Shaping a nanobody against Cmr5

An arginine stands on a helix of our target, the CRISPR type III-B/RAMP module-associated protein Cmr5 from Chloroflexota. Arginine has a double character: its charged tip donates hydrogen bonds, while its hydrocarbon stem can lie against nonpolar groups.

The target sequence is: MSTRQTQEQERAAQAWKDVRDDVKGKKEFASEYKALAASAPADIQTNGLGQTLAFWLSKGKGEHKTLYRHLSTWVVQKMGQGDDLLRWITQTDSTRYRQATVESLAFLGWLKRFAQAEL

We begin with this 123-residue nanobody: QVQLQESGGGLVQAGSSLRLACAATGSISSFVLTGWYRQAPGKQRGMVAIIILNSNTFYADSVKGRFTISRDNAKNTVYLQMNSLKPEDTATYYCHAVKVSSTRRYFELYKYWGQGTQVTVSS

Predicted structure:
């Protein structure tokens, strides 16, 4: 299968896979992930991408680790260099930081939608 | 193997200053996040200040303008300068660090806590 998809279709496909494969069916964990994904866009808009990511890593519960991994893997693959979103955005310029924020919010929109639908 | 050791706590009067230090075994430059948390008796441990790498800092509202976090990679130490101390700052203060090791195929998160140093502020 080699049909290319639009950027939104790629975001949706990966977000669906992330929720289905890593979260769905895991009872209390799924509920916690759903709640975190629901609040994440507002947290980023209020406190910024860097602070929100730092908070998740500091809490470090299963749902924080999983949502961080989903977001970090996607955004770094699409925009960054290296293997970790927080490390990269704290070392990059303000233009790329803003672009990372936009991409993060776009991807989180799909994670939130699928978490609400499937969890 | 990372260990964190706090120092600089003590008993002081309100209005005083203290400087906490957190010495790390191993390079602190490898941590994405370092910071200070505190816990008063009967309360949950709460964030006081964090610094992401060497750049972005964040503070609890109750300490903004009074506390300053800094990081000295050469000395492998994180500092918390605490000015204008109040009785409500009384708590055990814990050093905290996070290292993330990730690739597209795996993700590991390492969290480290110090043993804590007591800060007591008398009125």
């Amino acid at each position: 299968m080699s049909t290319r998809q639009t950027q939104e279709q790629e975001r949706a496909a990966q977000a669906w896979k992330d929720v289905r494969d890593d979260v769905k069916g895991k009872k209390e964990f799924a509920s916690e992930y759903k709640a975190l994904a629901a609040s994440a866009p507002a947290d980023i808009q209020t406190n910024g991408l860097g602070q929100t990511l730092a908070f998740w890593l500091s809490k470090g519960k299963g749902e924080h680790k999983t949502l961080y991994r989903h977001l970090s893997t996607w955004v770094v693959q699409k925009m960054g260099q290296g293997d970790d979103l927080l490390r990269w955005i704290t070392q990059t310029d303000s233009t790329r930081y803003r672009q990372a924020t936009v991409e993060s919010l776009a991807f989180l929109g799909w994670l939130k939608r699928f978490a609400q639908a499937e969890l | 193997q990372v260990q964190l050791q706090e120092s600089g706590g003590g008993l002081v009067q309100a209005g005083s200053s203290l400087r906490l230090a957190c010495a790390a075994t191993g390079s602190i430059s490898s941590f994405v996040l370092t910071g200070w948390y505190r816990q008063a008796p009967g309360k949950q441990r709460g964030m006081v200040a964090i610094i992401i790498l060497n750049s972005n800092t964040f503070y609890a509202d109750s300490v903004k303008g009074r506390f300053t976090i800094s990081r000295d990679n050469a000395k492998n130490t994180v500092y918390l300068q605490m000015n204008s101390l109040k009785p409500e700052d009384t708590a055990t203060y814990y050093c905290h660090a996070v290292k993330v090791s990730s690739t597209r195929r795996y993700f590991e998160l390492y969290k480290y806590w110090g043993q804590g140093t007591q800060v007591t502020v008398s009125s």

Every structure and every change in binding described here is predicted, not measured. Residues are numbered sequentially along each chain, without an antibody numbering scheme. In each round, a script makes substitutions in the incumbent, the best design so far.

Round 1 makes F58L in CDR2, the second of the nanobody's three binding loops. In silico, affinity declines. Leucine keeps the position nonpolar but gives up the aromatic ring. Neither design can be placed reliably on the target, so we have no contacts to explain the loss.

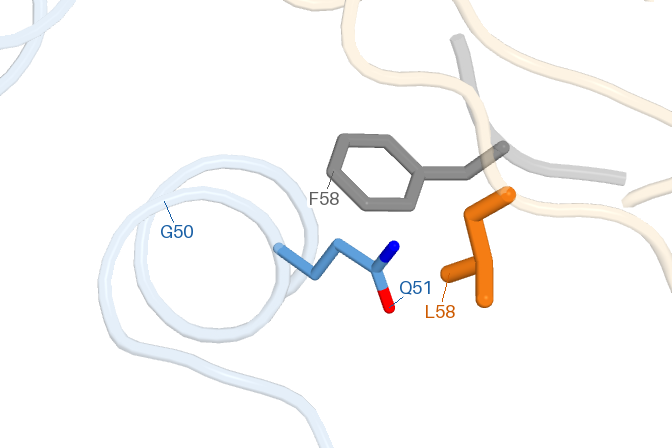
F58L is shown with the old side chain in gray, the new one in orange, and target Gly50 and Gln51 in blue. Dashes in these pictures mark polar contacts in a single prediction; the description keeps to bonds found in a majority of the models.

Round 2 tries F107Y in CDR3, after which the binder is expected to hold the target less tightly. The ring gains only a hydroxyl, but where that group sits is uncertain.

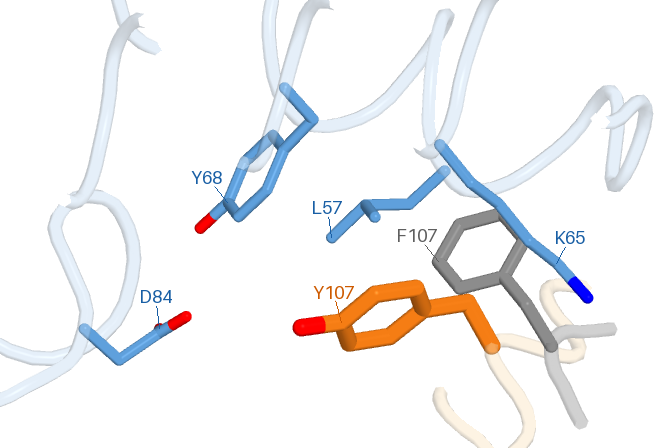
F107Y is shown with target Leu57, Lys65, Tyr68 and Asp84, the old binder overlaid on the new pose.

In round 3, the sequence containing F58T is predicted to bind more loosely. Threonine is small, polar and branched. Both nonaromatic replacements have lost, hinting that a ring is useful here, though no dependable structure supports that inference.

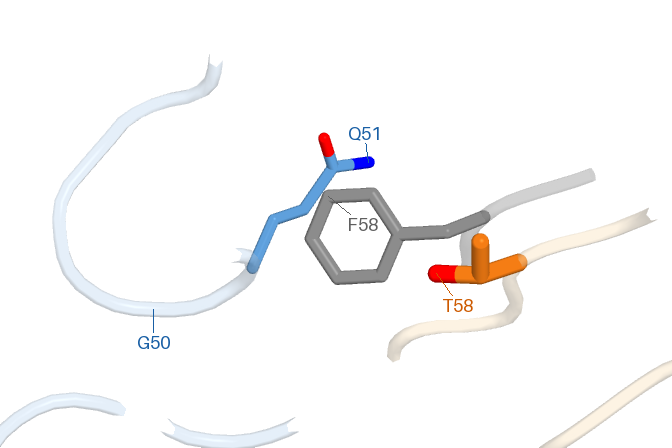
F58T is shown with target Gly50 and Gln51.

Round 4 brings F107S+K111R, and the computed effect is unfavorable for binding. CDR3 trades a ring for a small polar group and one positive side chain for another. With the binding geometry unresolved, we cannot divide the blame.

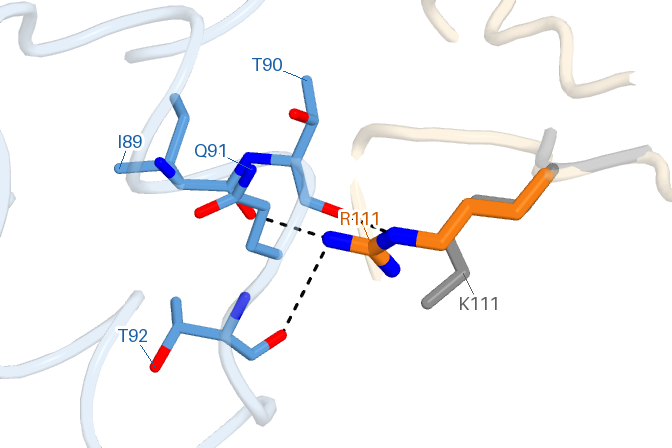
K111R is shown with target Ile89, Thr90, Gln91 and Thr92, the old binder overlaid on the new pose.

In round 5, modelling F58Y+S102A suggests poorer binding. A hydroxyl is added in CDR2 and another removed in CDR3, again without a trustworthy complex to interpret.

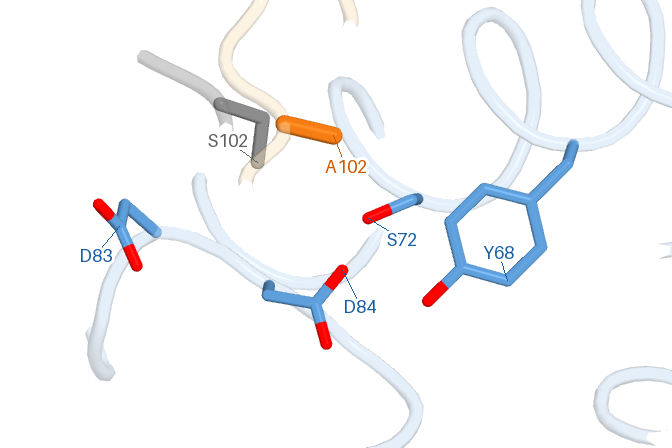
S102A is shown with target Tyr68, Ser72, Asp83 and Asp84.

Round 6 gives us the I52V+F107L variant: it is predicted to bind about the same. Both positions shrink while staying nonpolar. Placement remains uncertain, and the starting design is still the incumbent.

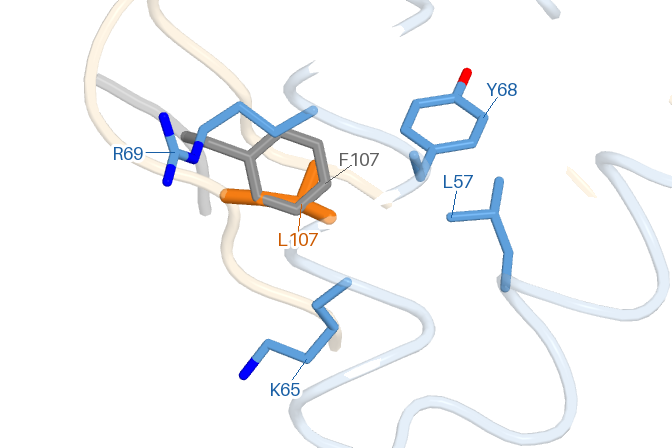
F107L is shown with target Leu57, Lys65, Tyr68 and Arg69.

Round 7 makes I52L+F58Y in CDR2. In silico, affinity improves greatly, and this variant becomes the incumbent. The nanobody now adopts a well-defined position. Its Leu52 rests against target Leu86 and Thr90, while its Tyr58 lies over target Gly50 and Gln51 and hydrogen-bonds to the Gln51 backbone.

Leucine branches farther from the backbone than isoleucine, which may fit this helical surface better, and tyrosine combines a flat face with a polar tip. Neither substitution is tested alone, and round 5 shows that Tyr58 does not guarantee a gain.

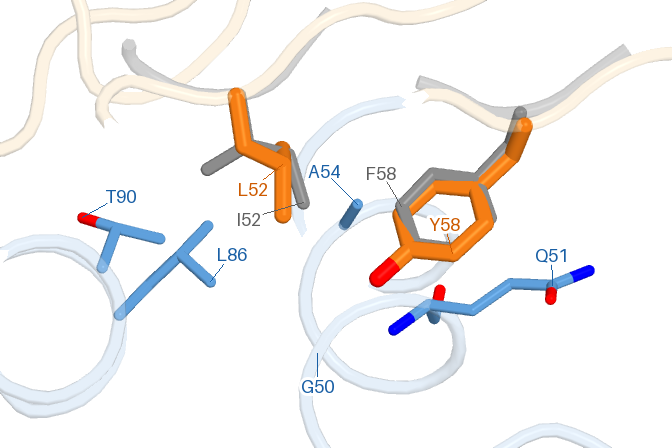
I52L+F58Y is shown with target Gly50, Gln51, Ala54, Leu86 and Thr90.

Following L53F+Y58F in round 8, the binder is expected to bind less tightly. In CDR2, Phe53 keeps leucine's contact with target Arg87 and also reaches Gln91. Binder Phe58 adds target Ala54 to its neighbors but cannot hydrogen-bond to Gln51. Elsewhere, binder Asn54 gains a bond to the target's Thr90 backbone, while framework Tyr37 of the binder loses one to target Ser58. The added contacts apparently fail to repay what is lost.

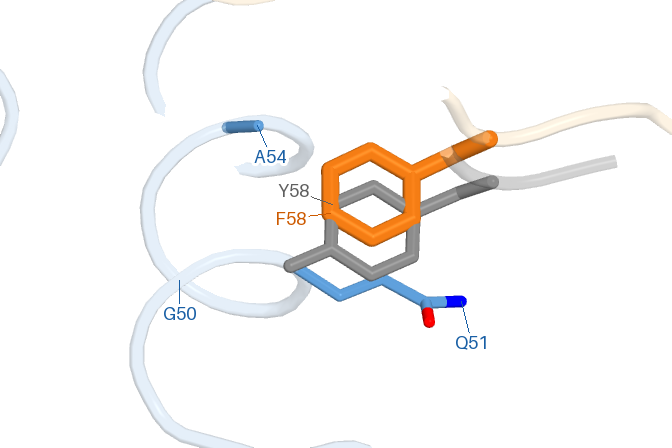
Y58F is shown with target Gly50, Gln51 and Ala54.

In round 9, the sequence containing N54F is predicted to bind far more loosely. The incumbent's Asn54, in CDR2, sits against target Thr90, whereas the variant no longer has a reliable placement. Perhaps the ring is too bulky, or the loop needs a backbone shape that asparagine adopts more easily.

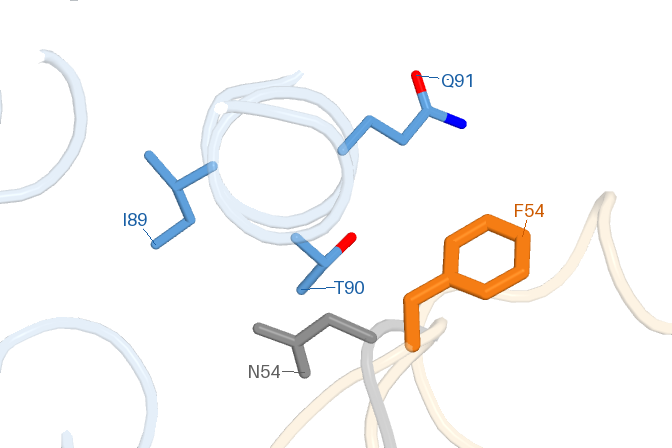
N54F is shown with target Ile89, Thr90 and Gln91.

Round 10 brings V32Q+V100A, with an unfavorable computed effect on binding. In CDR1, Gln32 retains valine's contacts with target Leu86 and Arg87 and adds a hydrogen bond to Asp84. In CDR3, Ala100 still touches target Leu57 but no longer reaches Asp84. Binder Leu52 also parts from target Leu86, and binder Tyr58 loses its backbone bond to target Gln51. A new hydrogen bond, it seems, need not compensate for a looser overall fit.

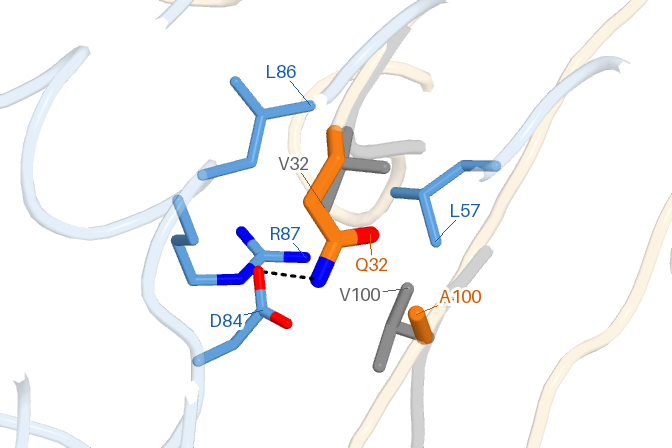
V32Q+V100A is shown with target Leu57, Asp84, Leu86 and Arg87.

In round 11, modelling L33P+Y58R suggests much poorer binding. Beforehand, Leu33 in CDR1 touches target Ala54, and binder Tyr58 covers target Gly50 and Gln51. Afterward, the complex cannot be modelled with confidence. Proline restricts the backbone and arginine puts a flexible, charged chain in place of a ring, so either could be responsible.

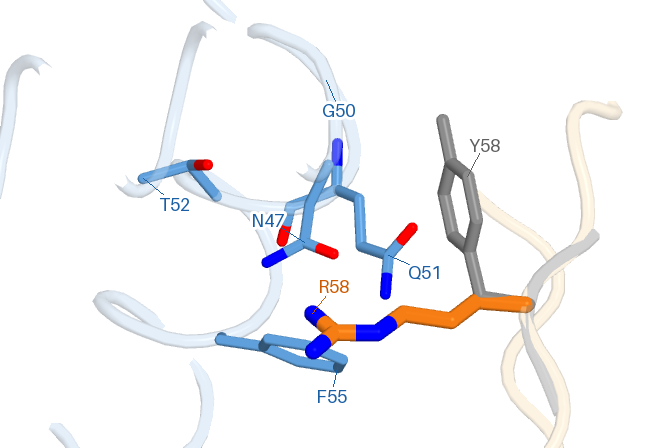
Y58R is shown with target Asn47, Gly50, Gln51, Thr52 and Phe55, the variant overlaid on the earlier design's pose.

Round 12 gives us the S102H variant: its predicted binding is about the same, so the incumbent stays. Like serine, this CDR3 histidine hydrogen-bonds to the backbone of target Asp83. It also lies against target Ser72 and Thr73 and bonds to the latter. The cost of stripping water from these polar groups may cancel the benefit.

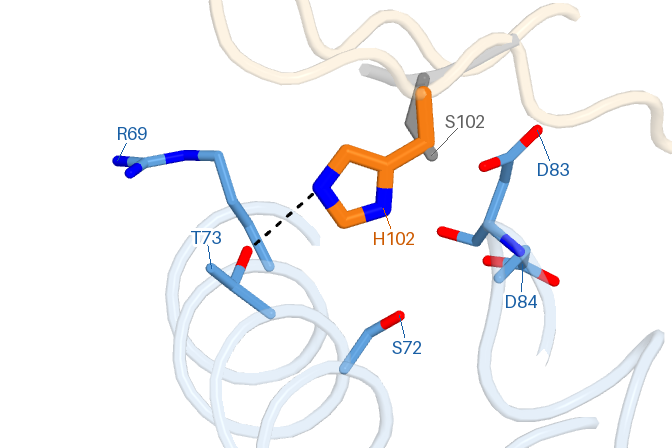
S102H is shown with target Ser72, Thr73 and Asp83.

Round 13 makes L109I in CDR3. In silico, affinity improves, and the substitution is carried forward. Isoleucine keeps the contact with target Leu57 and adds Lys65, while binder Lys111 gains a hydrogen bond to the Leu57 backbone. In exchange, binder Tyr58 and Phe107 lose touch with target Gly50 and Lys65, respectively. Moving a methyl branch may let the loop seat better.

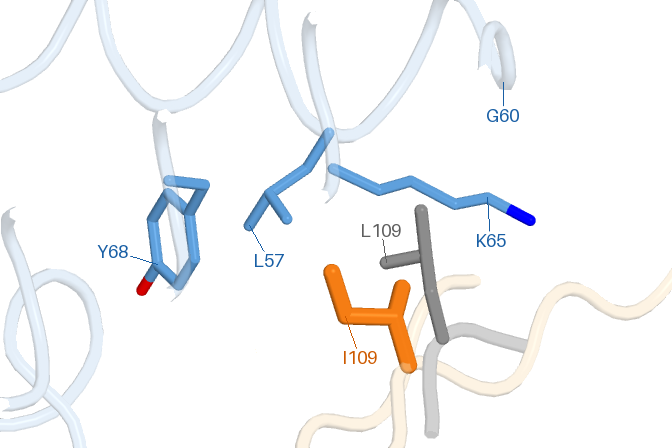
L109I is shown with target Leu57, Gly60, Lys65 and Tyr68.

Following V32W+F107Y in round 14, the binder is expected to hold far less tightly. Its Trp32 touches target Asp84 and Arg87, where valine touches Leu86 and Arg87. Its Tyr107 stays against target Tyr68 and Arg69 and adds a hydrogen bond to Asp84. Binder Asn54 gains a bond to the target's Thr90 backbone, and binder Tyr58 regains target Gly50.

However, the backbones of binder Ser29 and Ser30 lose their hydrogen bonds to target Arg87, and binder Ser102 no longer nestles against target Asp83. Bulky tryptophan plausibly displaces CDR1, although F107Y, which loses alone in round 2, may contribute.

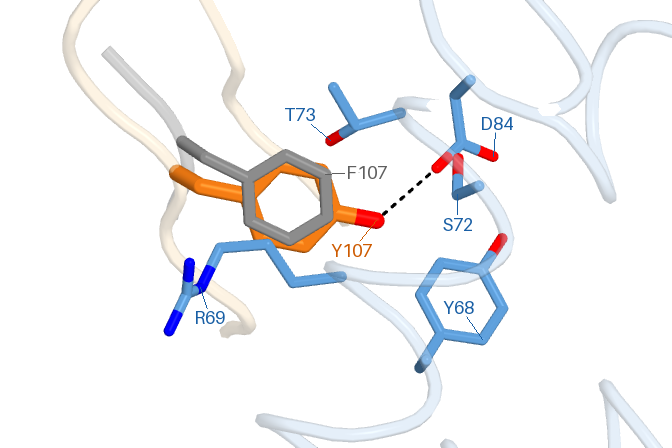
F107Y is shown with target Tyr68, Arg69 and Asp84.

In round 15, the sequence containing S30R+S102A is predicted to bind more tightly, and it becomes the incumbent. Arg30 in CDR1 bonds to target Arg87 through its backbone, just as serine does. Ala102 in CDR3 stays against target Asp83 but gives up the hydrogen bond, and binder Phe107 gains contact with target Ser72. These contacts do not clearly explain the gain. Added positive charge might suit target Asp83 and Asp84, but no salt bridge appears, and neither substitution can take sole credit.

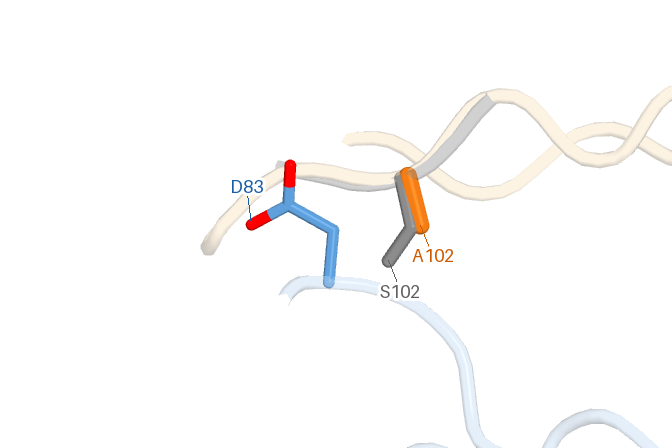
S102A is shown with target Asp83.

The best design overall carries S30R+I52L+F58Y+S102A+L109I and is predicted to bind far better than the start, through a confidently modelled interface.

Its sequence is: QVQLQESGGGLVQAGSSLRLACAATGSISRFVLTGWYRQAPGKQRGMVAIILLNSNTYYADSVKGRFTISRDNAKNTVYLQMNSLKPEDTATYYCHAVKVSATRRYFEIYKYWGQGTQVTVSS

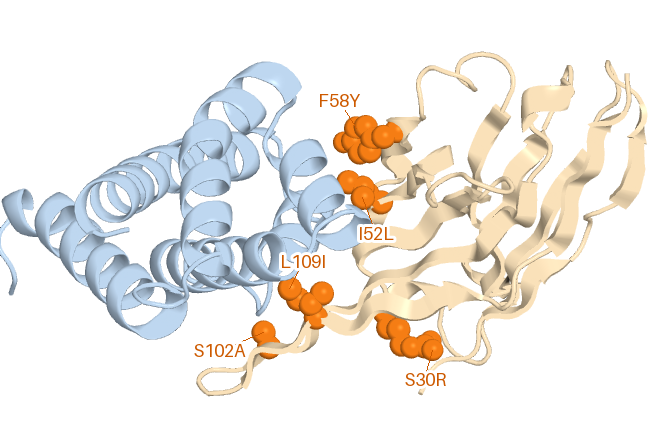
The final complex is shown with the target in pale blue, the binder in pale orange, and side chains that differ from the start as orange spheres.

What, then, does this target want? The predictions favor medium-sized nonpolar side chains against its helices. Binder Val32 meets target Leu86 and Arg87, binder Leu33 and Leu52 meet target Ala54, and binder Met47 and Ile50 meet target Phe55. Binder Val98, Val100 and Ile109 gather around target Leu57. The favored design also sets its Tyr58 ring against target Gln51 and Phe55, without the earlier hydrogen bond, and its Phe107 against target Tyr68, Arg69 and Ser72. Binder position 102 appears more tolerant.

The favored hydrogen bonds largely involve backbone. Target Arg87 engages the binder's main chain at positions 29 and 30, while binder Tyr37, His96 and Lys111 bond to the target stretch from Leu57 to Gly60.

The predictions disfavor phenylalanine at binder position 54, tyrosine at 107 and loss of the ring at 58. On the weaker evidence of paired substitutions, they also disfavor glutamine or tryptophan at 32, proline at 33 and alanine at 100. Overall, they favor modest changes of shape that preserve the surrounding hydrogen bonds over bulk that merely adds contacts.